The binder covers a patch of beta strands, bordered by bits of loop and helix, on a DUF3718 domain-containing protein from Shewanella. The surface mixes hydrophobic and charged side chains with backbone groups available for hydrogen bonding.

Target sequence: MKARILFIPALLLGLTATAGATEYRFIAVDNSPETQMCVAAGSNKVTKLRMQFNEASGSPRYHANSIRCNDRSIAQFAHAYGADKAYDYLASHSRDKNRVIESVTIKDLSAAASQNSDEIVYIRVSSR

The binder is a nanobody (VHH), starting from this sequence: EVQLLESGGGEVQPGGSLRLSCAASGFQETISLMSWYRQAPGKQREWVSTILDDEGADYAESVKGRFTISRDNAKNTLYLQMSSLRAEDTAVYYCAASPDRHPSNRPIYVVTNLYWGQGTLVTVKP

Modelled complex:
Amino acid sequence: MKARILFIPALLLGLTATAGATEYRFIAVDNSPETQMCVAAGSNKVTKLRMQFNEASGSPRYHANSIRCNDRSIAQFAHAYGADKAYDYLASHSRDKNRVIESVTIKDLSAAASQNSDEIVYIRVSSR
Amino acid sequence: EVQLLESGGGEVQPGGSLRLSCAASGFQETISLMSWYRQAPGKQREWVSTILDDEGADYAESVKGRFTISRDNAKNTLYLQMSSLRAEDTAVYYCAASPDRHPSNRPIYVVTNLYWGQGTLVTVKP
Repeated sequence: MKARILFIPALLLGLTATAGATEYRFIAVDNSPETQMCVAAGSNKVTKLRMQFNEASGSPRYHANSIRCNDRSIAQFAHAYGADKAYDYLASHSRDKNRVIESVTIKDLSAAASQNSDEIVYIRVSSR
Repeated sequence: EVQLLESGGGEVQPGGSLRLSCAASGFQETISLMSWYRQAPGKQREWVSTILDDEGADYAESVKGRFTISRDNAKNTLYLQMSSLRAEDTAVYYCAASPDRHPSNRPIYVVTNLYWGQGTLVTVKP
């Protein structure tokens, strides 16, 4: 039997993720400013998010309460993906209904219960 | 048998452009997700860009605005248009493809495994 020449996946060594950590990457479905803000929020990029809010017409309070990310408020979206720093910024500008999620858990990952290796999860992001 | 074959690498001057291609074969279904990675001499492999089966795409910060990923689903071919090349872009570029199925209309793509090509060398001369 000739061993199949499998390309040796000695590949995913070690630049990026710590072993066993899930990595989220957010993919914008369009180029709108609102969708880019959602991506920055989920990615926990607070400095970029502040710049985007400052560049857009309207106050941070307006943006935090009007923008939807995959049918959630932008603060709730950040919280759902563990973006704690972005959440803190967004929640400080959000009305109560858009920031508090007392019983929300991340259920978008139907395979999450089986993960015990490096895993990359891509989230397709749409704004309203 | 799954195969990924990169092409289009070569030498180029700073500021120049190249277009990389990756032909995928042996997949039974539409490939849900394809990516480019690169490995510079003496460095660890790094992610460059990913494109989904609906052509949604994302890029590493170091290449945003200079590189464009695209795919031709009918030919199972992945492309990377590289512009404004710099010396730090010198690397072996690898095509990667996920065999994982993605149910339609779901926003979540879980990658549990990747198939890899053999790589194509891009050299940006000083």

Residues are numbered sequentially along each chain, not by an antibody scheme. All structures here are predicted, and all outcomes are computed from their interfaces rather than measured. Each mutant is built on and compared with the baseline, the best design so far.

## Pro107Asp

Q: What happens when Pro107, in the binder's CDR3 loop, becomes aspartate?

A: Pro107Asp is predicted to stabilize the complex greatly. Proline rests against the target's Arg124 and shares a backbone hydrogen bond with it. Aspartate keeps that bond and trades the packing for a salt bridge, which plausibly outweighs losses elsewhere: binder Glu61 loses its salt bridge to target Lys45, and binder Ile108 leaves target Asp108. The swap joins the baseline.

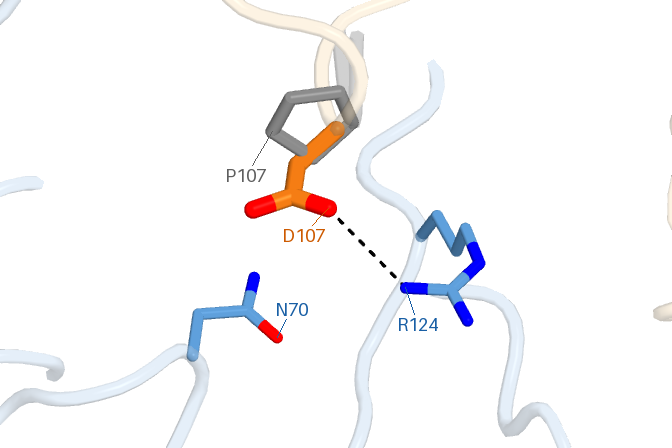
Pro107Asp beside target Asn70 and Arg124, with the old side chain gray, the new one orange and target residues blue. Here and below, any dashes link polar atoms that lie close in one sampled model; only those that persist from model to model count as bonds in the text.

## Gly56Val

Q: How does the binder fare with valine replacing Gly56 in CDR2?

A: The modelled interface improves with Gly56Val. Glycine only grazes target Ile27 and Ala28, whereas valine nestles against Ile27 and Val29, likely a good hydrophobic match. Binder Asp54 also gains packing against target Arg124. This swap is carried forward too.

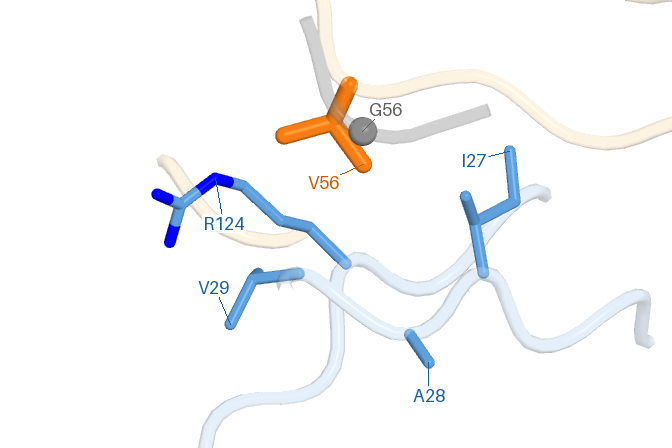
Gly56Val with target Ile27, Ala28, Val29 and Arg124.

## Asp54Trp

Q: What does tryptophan do in place of Asp54 in CDR2?

A: Asp54Trp is predicted to bind far more weakly. Aspartate lies against target Arg124 and forms a salt bridge with it, while tryptophan finds no lasting partner. Losing the charge pair probably costs more than binder Leu52 recovers through new contact with target Tyr122. Asp54 stays.

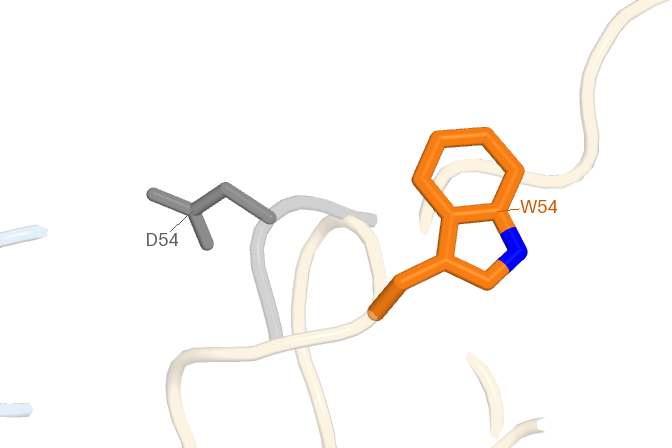
Asp54Trp, with the old binder laid onto the new pose and no target residue near enough to draw.

## Asp107Leu

Q: What if the binder's Asp107 becomes a hydrophobic leucine?

A: By the model, Asp107Leu is much less likely to bind. In this baseline, aspartate holds target Arg124 only through its backbone hydrogen bond, which leucine preserves. The binder shifts, however: its Tyr109 and Val110 settle against target Arg124 and Glu119 respectively, while its Asp54 loses packing with Arg124. A greasy side chain seems ill suited to this polar spot, and the swap is dropped.

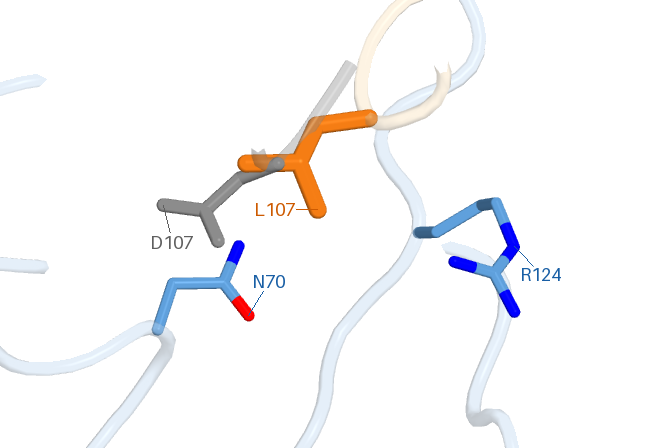
Asp107Leu with target Asn70 and Arg124.

## Asp54Gln

Q: How does glutamine, polar but neutral, compare with the binder's Asp54?

A: Asp54Gln is predicted to destabilize the complex severely. Both the salt bridge and the packing with target Arg124 vanish, although binder Ile108 regains contact with target Asp108. Together with the tryptophan result, this suggests that the position needs a short, negatively charged side chain. The baseline is unchanged.

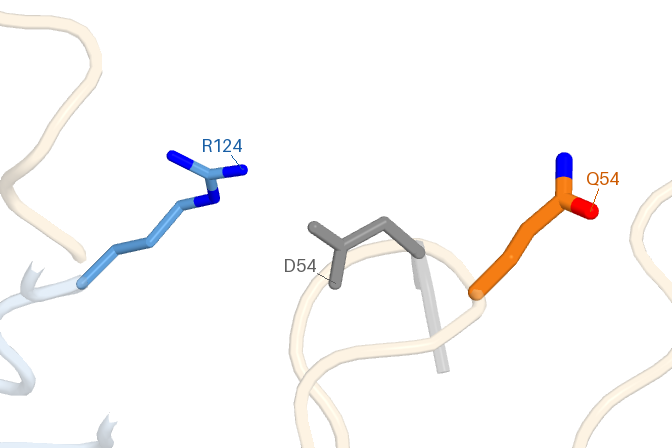
Asp54Gln with target Arg124.

## Arg106Ser

Q: What follows from shortening Arg106 in CDR3 to serine?

A: Arg106Ser leaves predicted binding about the same. Neither residue makes persistent contact with the target, which may be why removing a long, charged side chain matters so little. The baseline keeps arginine.

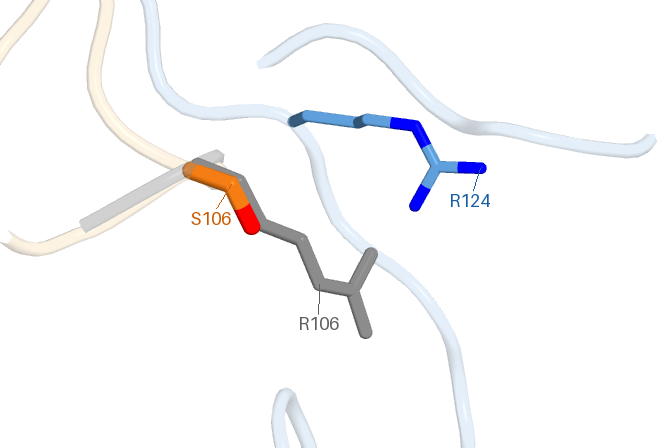
Arg106Ser with target Arg124.

## Val56Tyr

Q: What happens when the binder's Val56 grows into tyrosine?

A: With Val56Tyr, the modelled interface deteriorates. Tyrosine still touches target Val29 but gives up Ile27 and leans on Arg124. Meanwhile, binder Asp54 loses its packing and salt bridge with that arginine, so the larger ring appears to disrupt a neighbor's interaction. Valine remains.

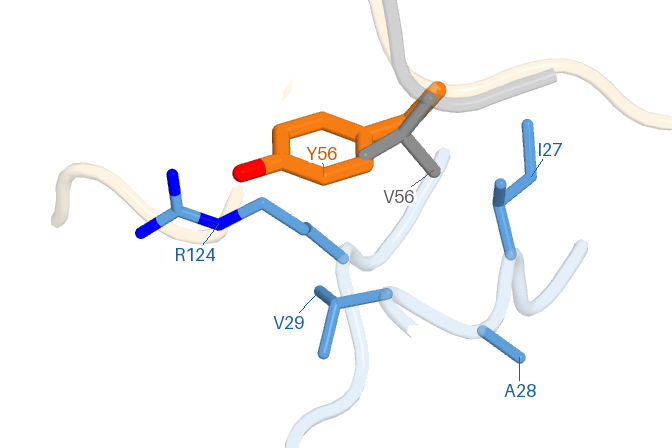
Val56Tyr with target Ile27, Ala28, Val29 and Arg124.

## Ala57Val

Q: How does valine fare next door in CDR2, at Ala57?

A: Ala57Val is predicted to bind more weakly and is set aside. Alanine and valine alike merely brush target Ile27, so the contacts do not explain the decline.

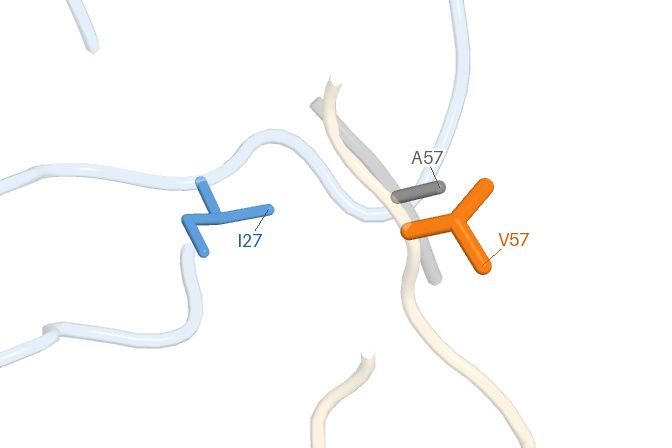
Ala57Val with target Ile27.

## Asp58Phe

Q: What does an aromatic phenylalanine do in place of Asp58 in CDR2?

A: The model makes Asp58Phe far less likely to bind. Aspartate sits against target Ile27, which might seem a natural partner for a hydrophobic ring. Yet the mutant cannot be placed reliably on the target, so its contacts and the cause of the drop are uncertain. Asp58 is retained.

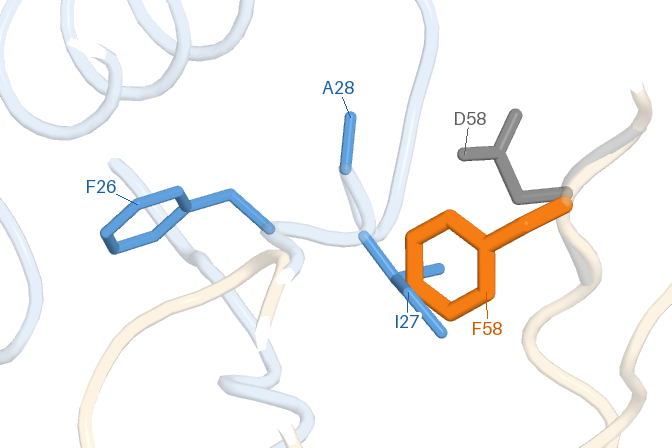
Asp58Phe laid onto the earlier design's pose, with target Phe26, Ile27 and Ala28.

## Tyr109Ile

Q: What if Tyr109 in CDR3 becomes isoleucine?

A: Tyr109Ile is predicted to destabilize the complex. The backbone hydrogen bond to target Tyr122 survives, but the binder moves and its Asp54 no longer presses against target Arg124. Tyrosine may help position the loop, even though its direct contact is through the backbone. It stays in the baseline.

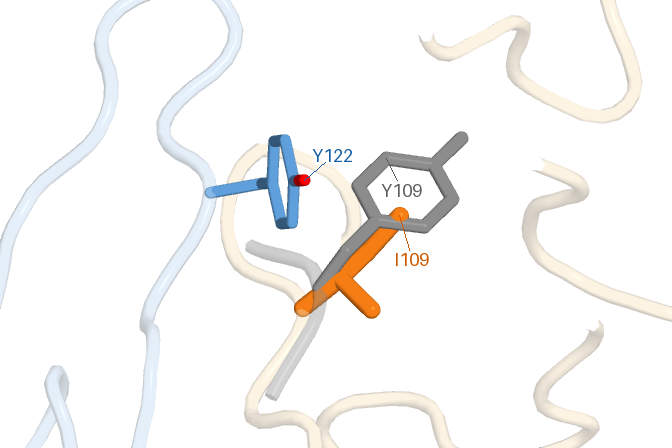
Tyr109Ile with target Tyr122, the old binder laid onto the new pose.

## Tyr109Val

Q: And how does valine compare with the binder's Tyr109?

A: The modelled interface deteriorates sharply with Tyr109Val. Again the backbone bond to target Tyr122 persists while binder Asp54 loses packing with target Arg124, and this time binder Val110 gains contact with target Glu119. Valine and isoleucine generally suit beta strands, so tyrosine's size or ring probably supplies something both lack. The swap is discarded.

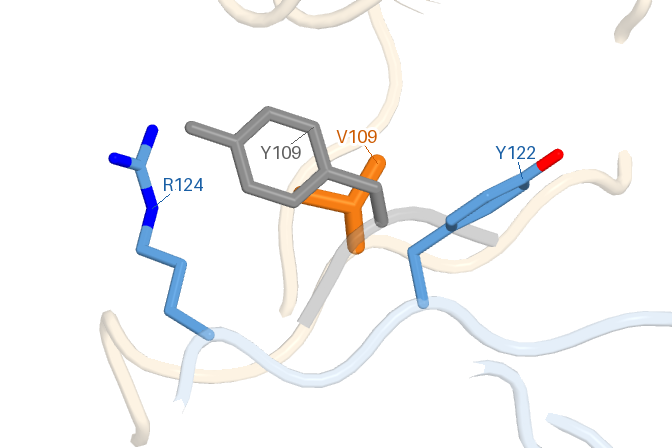
Tyr109Val with target Tyr122 and Arg124.

## Asn105Gly

Q: What comes of replacing Asn105 in CDR3 with glycine?

A: Weaker binding is predicted for Asn105Gly. Neither residue has a steady hold on the target, and binder Val110 actually gains contact with target Glu119, so the contacts offer no clear reason. Extra loop flexibility from glycine is one possibility. Asparagine stays.

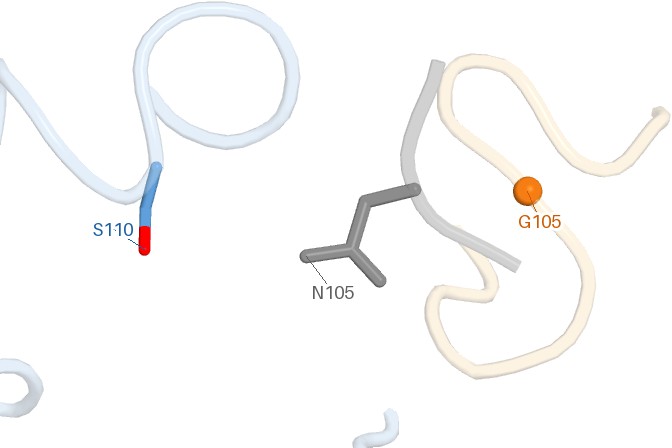
Asn105Gly with target Ser110.

## Arg106Trp

Q: How does the binder respond to tryptophan in place of its Arg106?

A: Arg106Trp is less likely to bind, by the model, and is not kept. Like arginine, tryptophan makes no sustained target contact. Since serine is tolerated, the bulky ring is a likelier cause than the lost charge, though no contact confirms this.

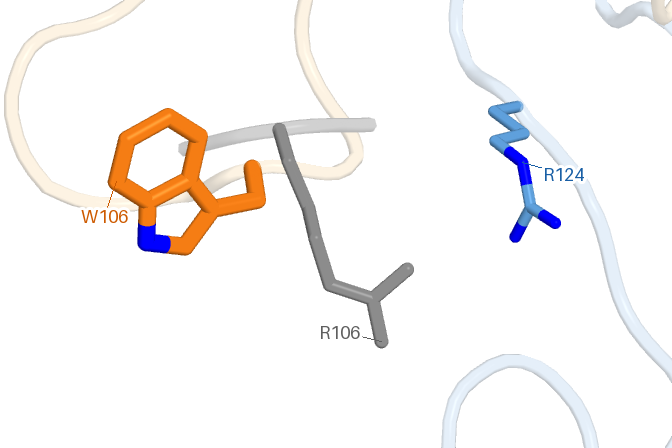
Arg106Trp with target Arg124.

## Thr50Lys

Q: What happens when Thr50 in CDR2 becomes lysine?

A: Thr50Lys is predicted to destabilize the complex. Threonine both touches target Tyr122 and hydrogen bonds to it. Lysine reaches Ile27 as well as Tyr122 but lacks that bond; the binder also shifts, and its Asp58 parts from target Ile27. A short hydroxyl-bearing side chain seems the better fit, and Thr50 remains.

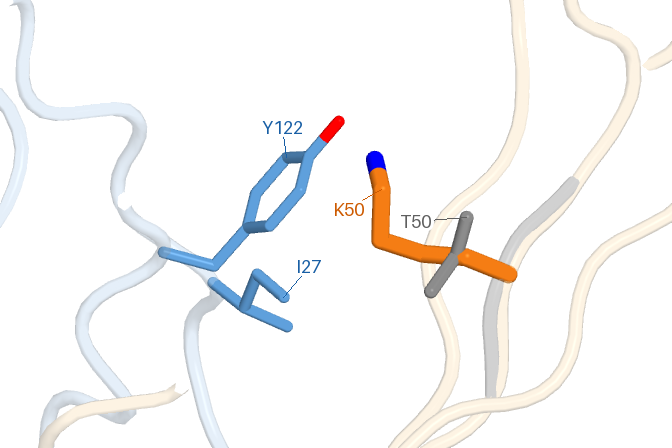
Thr50Lys with target Ile27 and Tyr122, the old binder laid onto the new pose.

## Asp107Asn

Q: What if the binder's Asp107 becomes its neutral counterpart, asparagine?

A: Asp107Asn is predicted to bind more tightly. The baseline aspartate offers only its backbone hydrogen bond to target Arg124. Asparagine keeps this, adds further hydrogen bonding to Arg124, and fits against both that arginine and target Asn70. Set beside proline and leucine, the aspartate and asparagine results suggest that compact polarity matters here and that charge is optional. The swap enters the baseline.

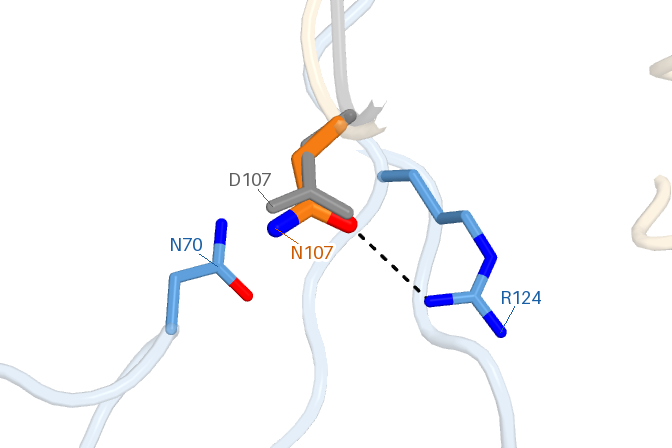
Asp107Asn with target Asn70 and Arg124.

## What the predictions favor

The best design overall carries Gly56Val and Pro107Asn, the latter reached by way of aspartate. It is predicted to bind far more tightly than the starting nanobody, and its interface is modelled with confidence.

Final sequence: EVQLLESGGGEVQPGGSLRLSCAASGFQETISLMSWYRQAPGKQREWVSTILDDEVADYAESVKGRFTISRDNAKNTLYLQMSSLRAEDTAVYYCAASPDRHPSNRNIYVVTNLYWGQGTLVTVKP

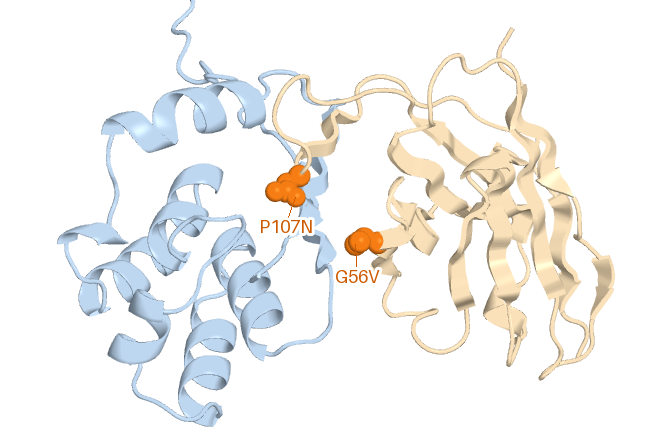
The whole final complex, with the target pale blue, the binder pale orange and side chains that differ from the start as orange spheres.

The predictions favor a CDR3 that lies along the target's strand, with binder Asn107, Tyr109 and Val111 making backbone hydrogen bonds to target Arg124, Tyr122 and Ile120 respectively. Alongside them, binder Ile108, Val110 and Thr112 rest against target Ile123, Val121 and Glu119. Binder position 107 does best with a compact polar side chain, and position 109 prefers tyrosine to smaller branched residues.

In CDR2, the model favors an acidic Asp54 paired with target Arg124, a modest hydrophobic Val56 against target Ile27 and Val29, and the hydroxyl of Thr50 bonded to target Tyr122. Binder Leu33 and Leu52 add packing, though no swap tests them.

The changes to avoid in the binder, by these predictions, are removing the charge at 54, placing leucine at 107 or lysine at 50, and introducing glycine at 105. Extra bulk also deserves caution: aromatic rings at 56, 58 and 106, and even valine at 57, all weaken modelled binding.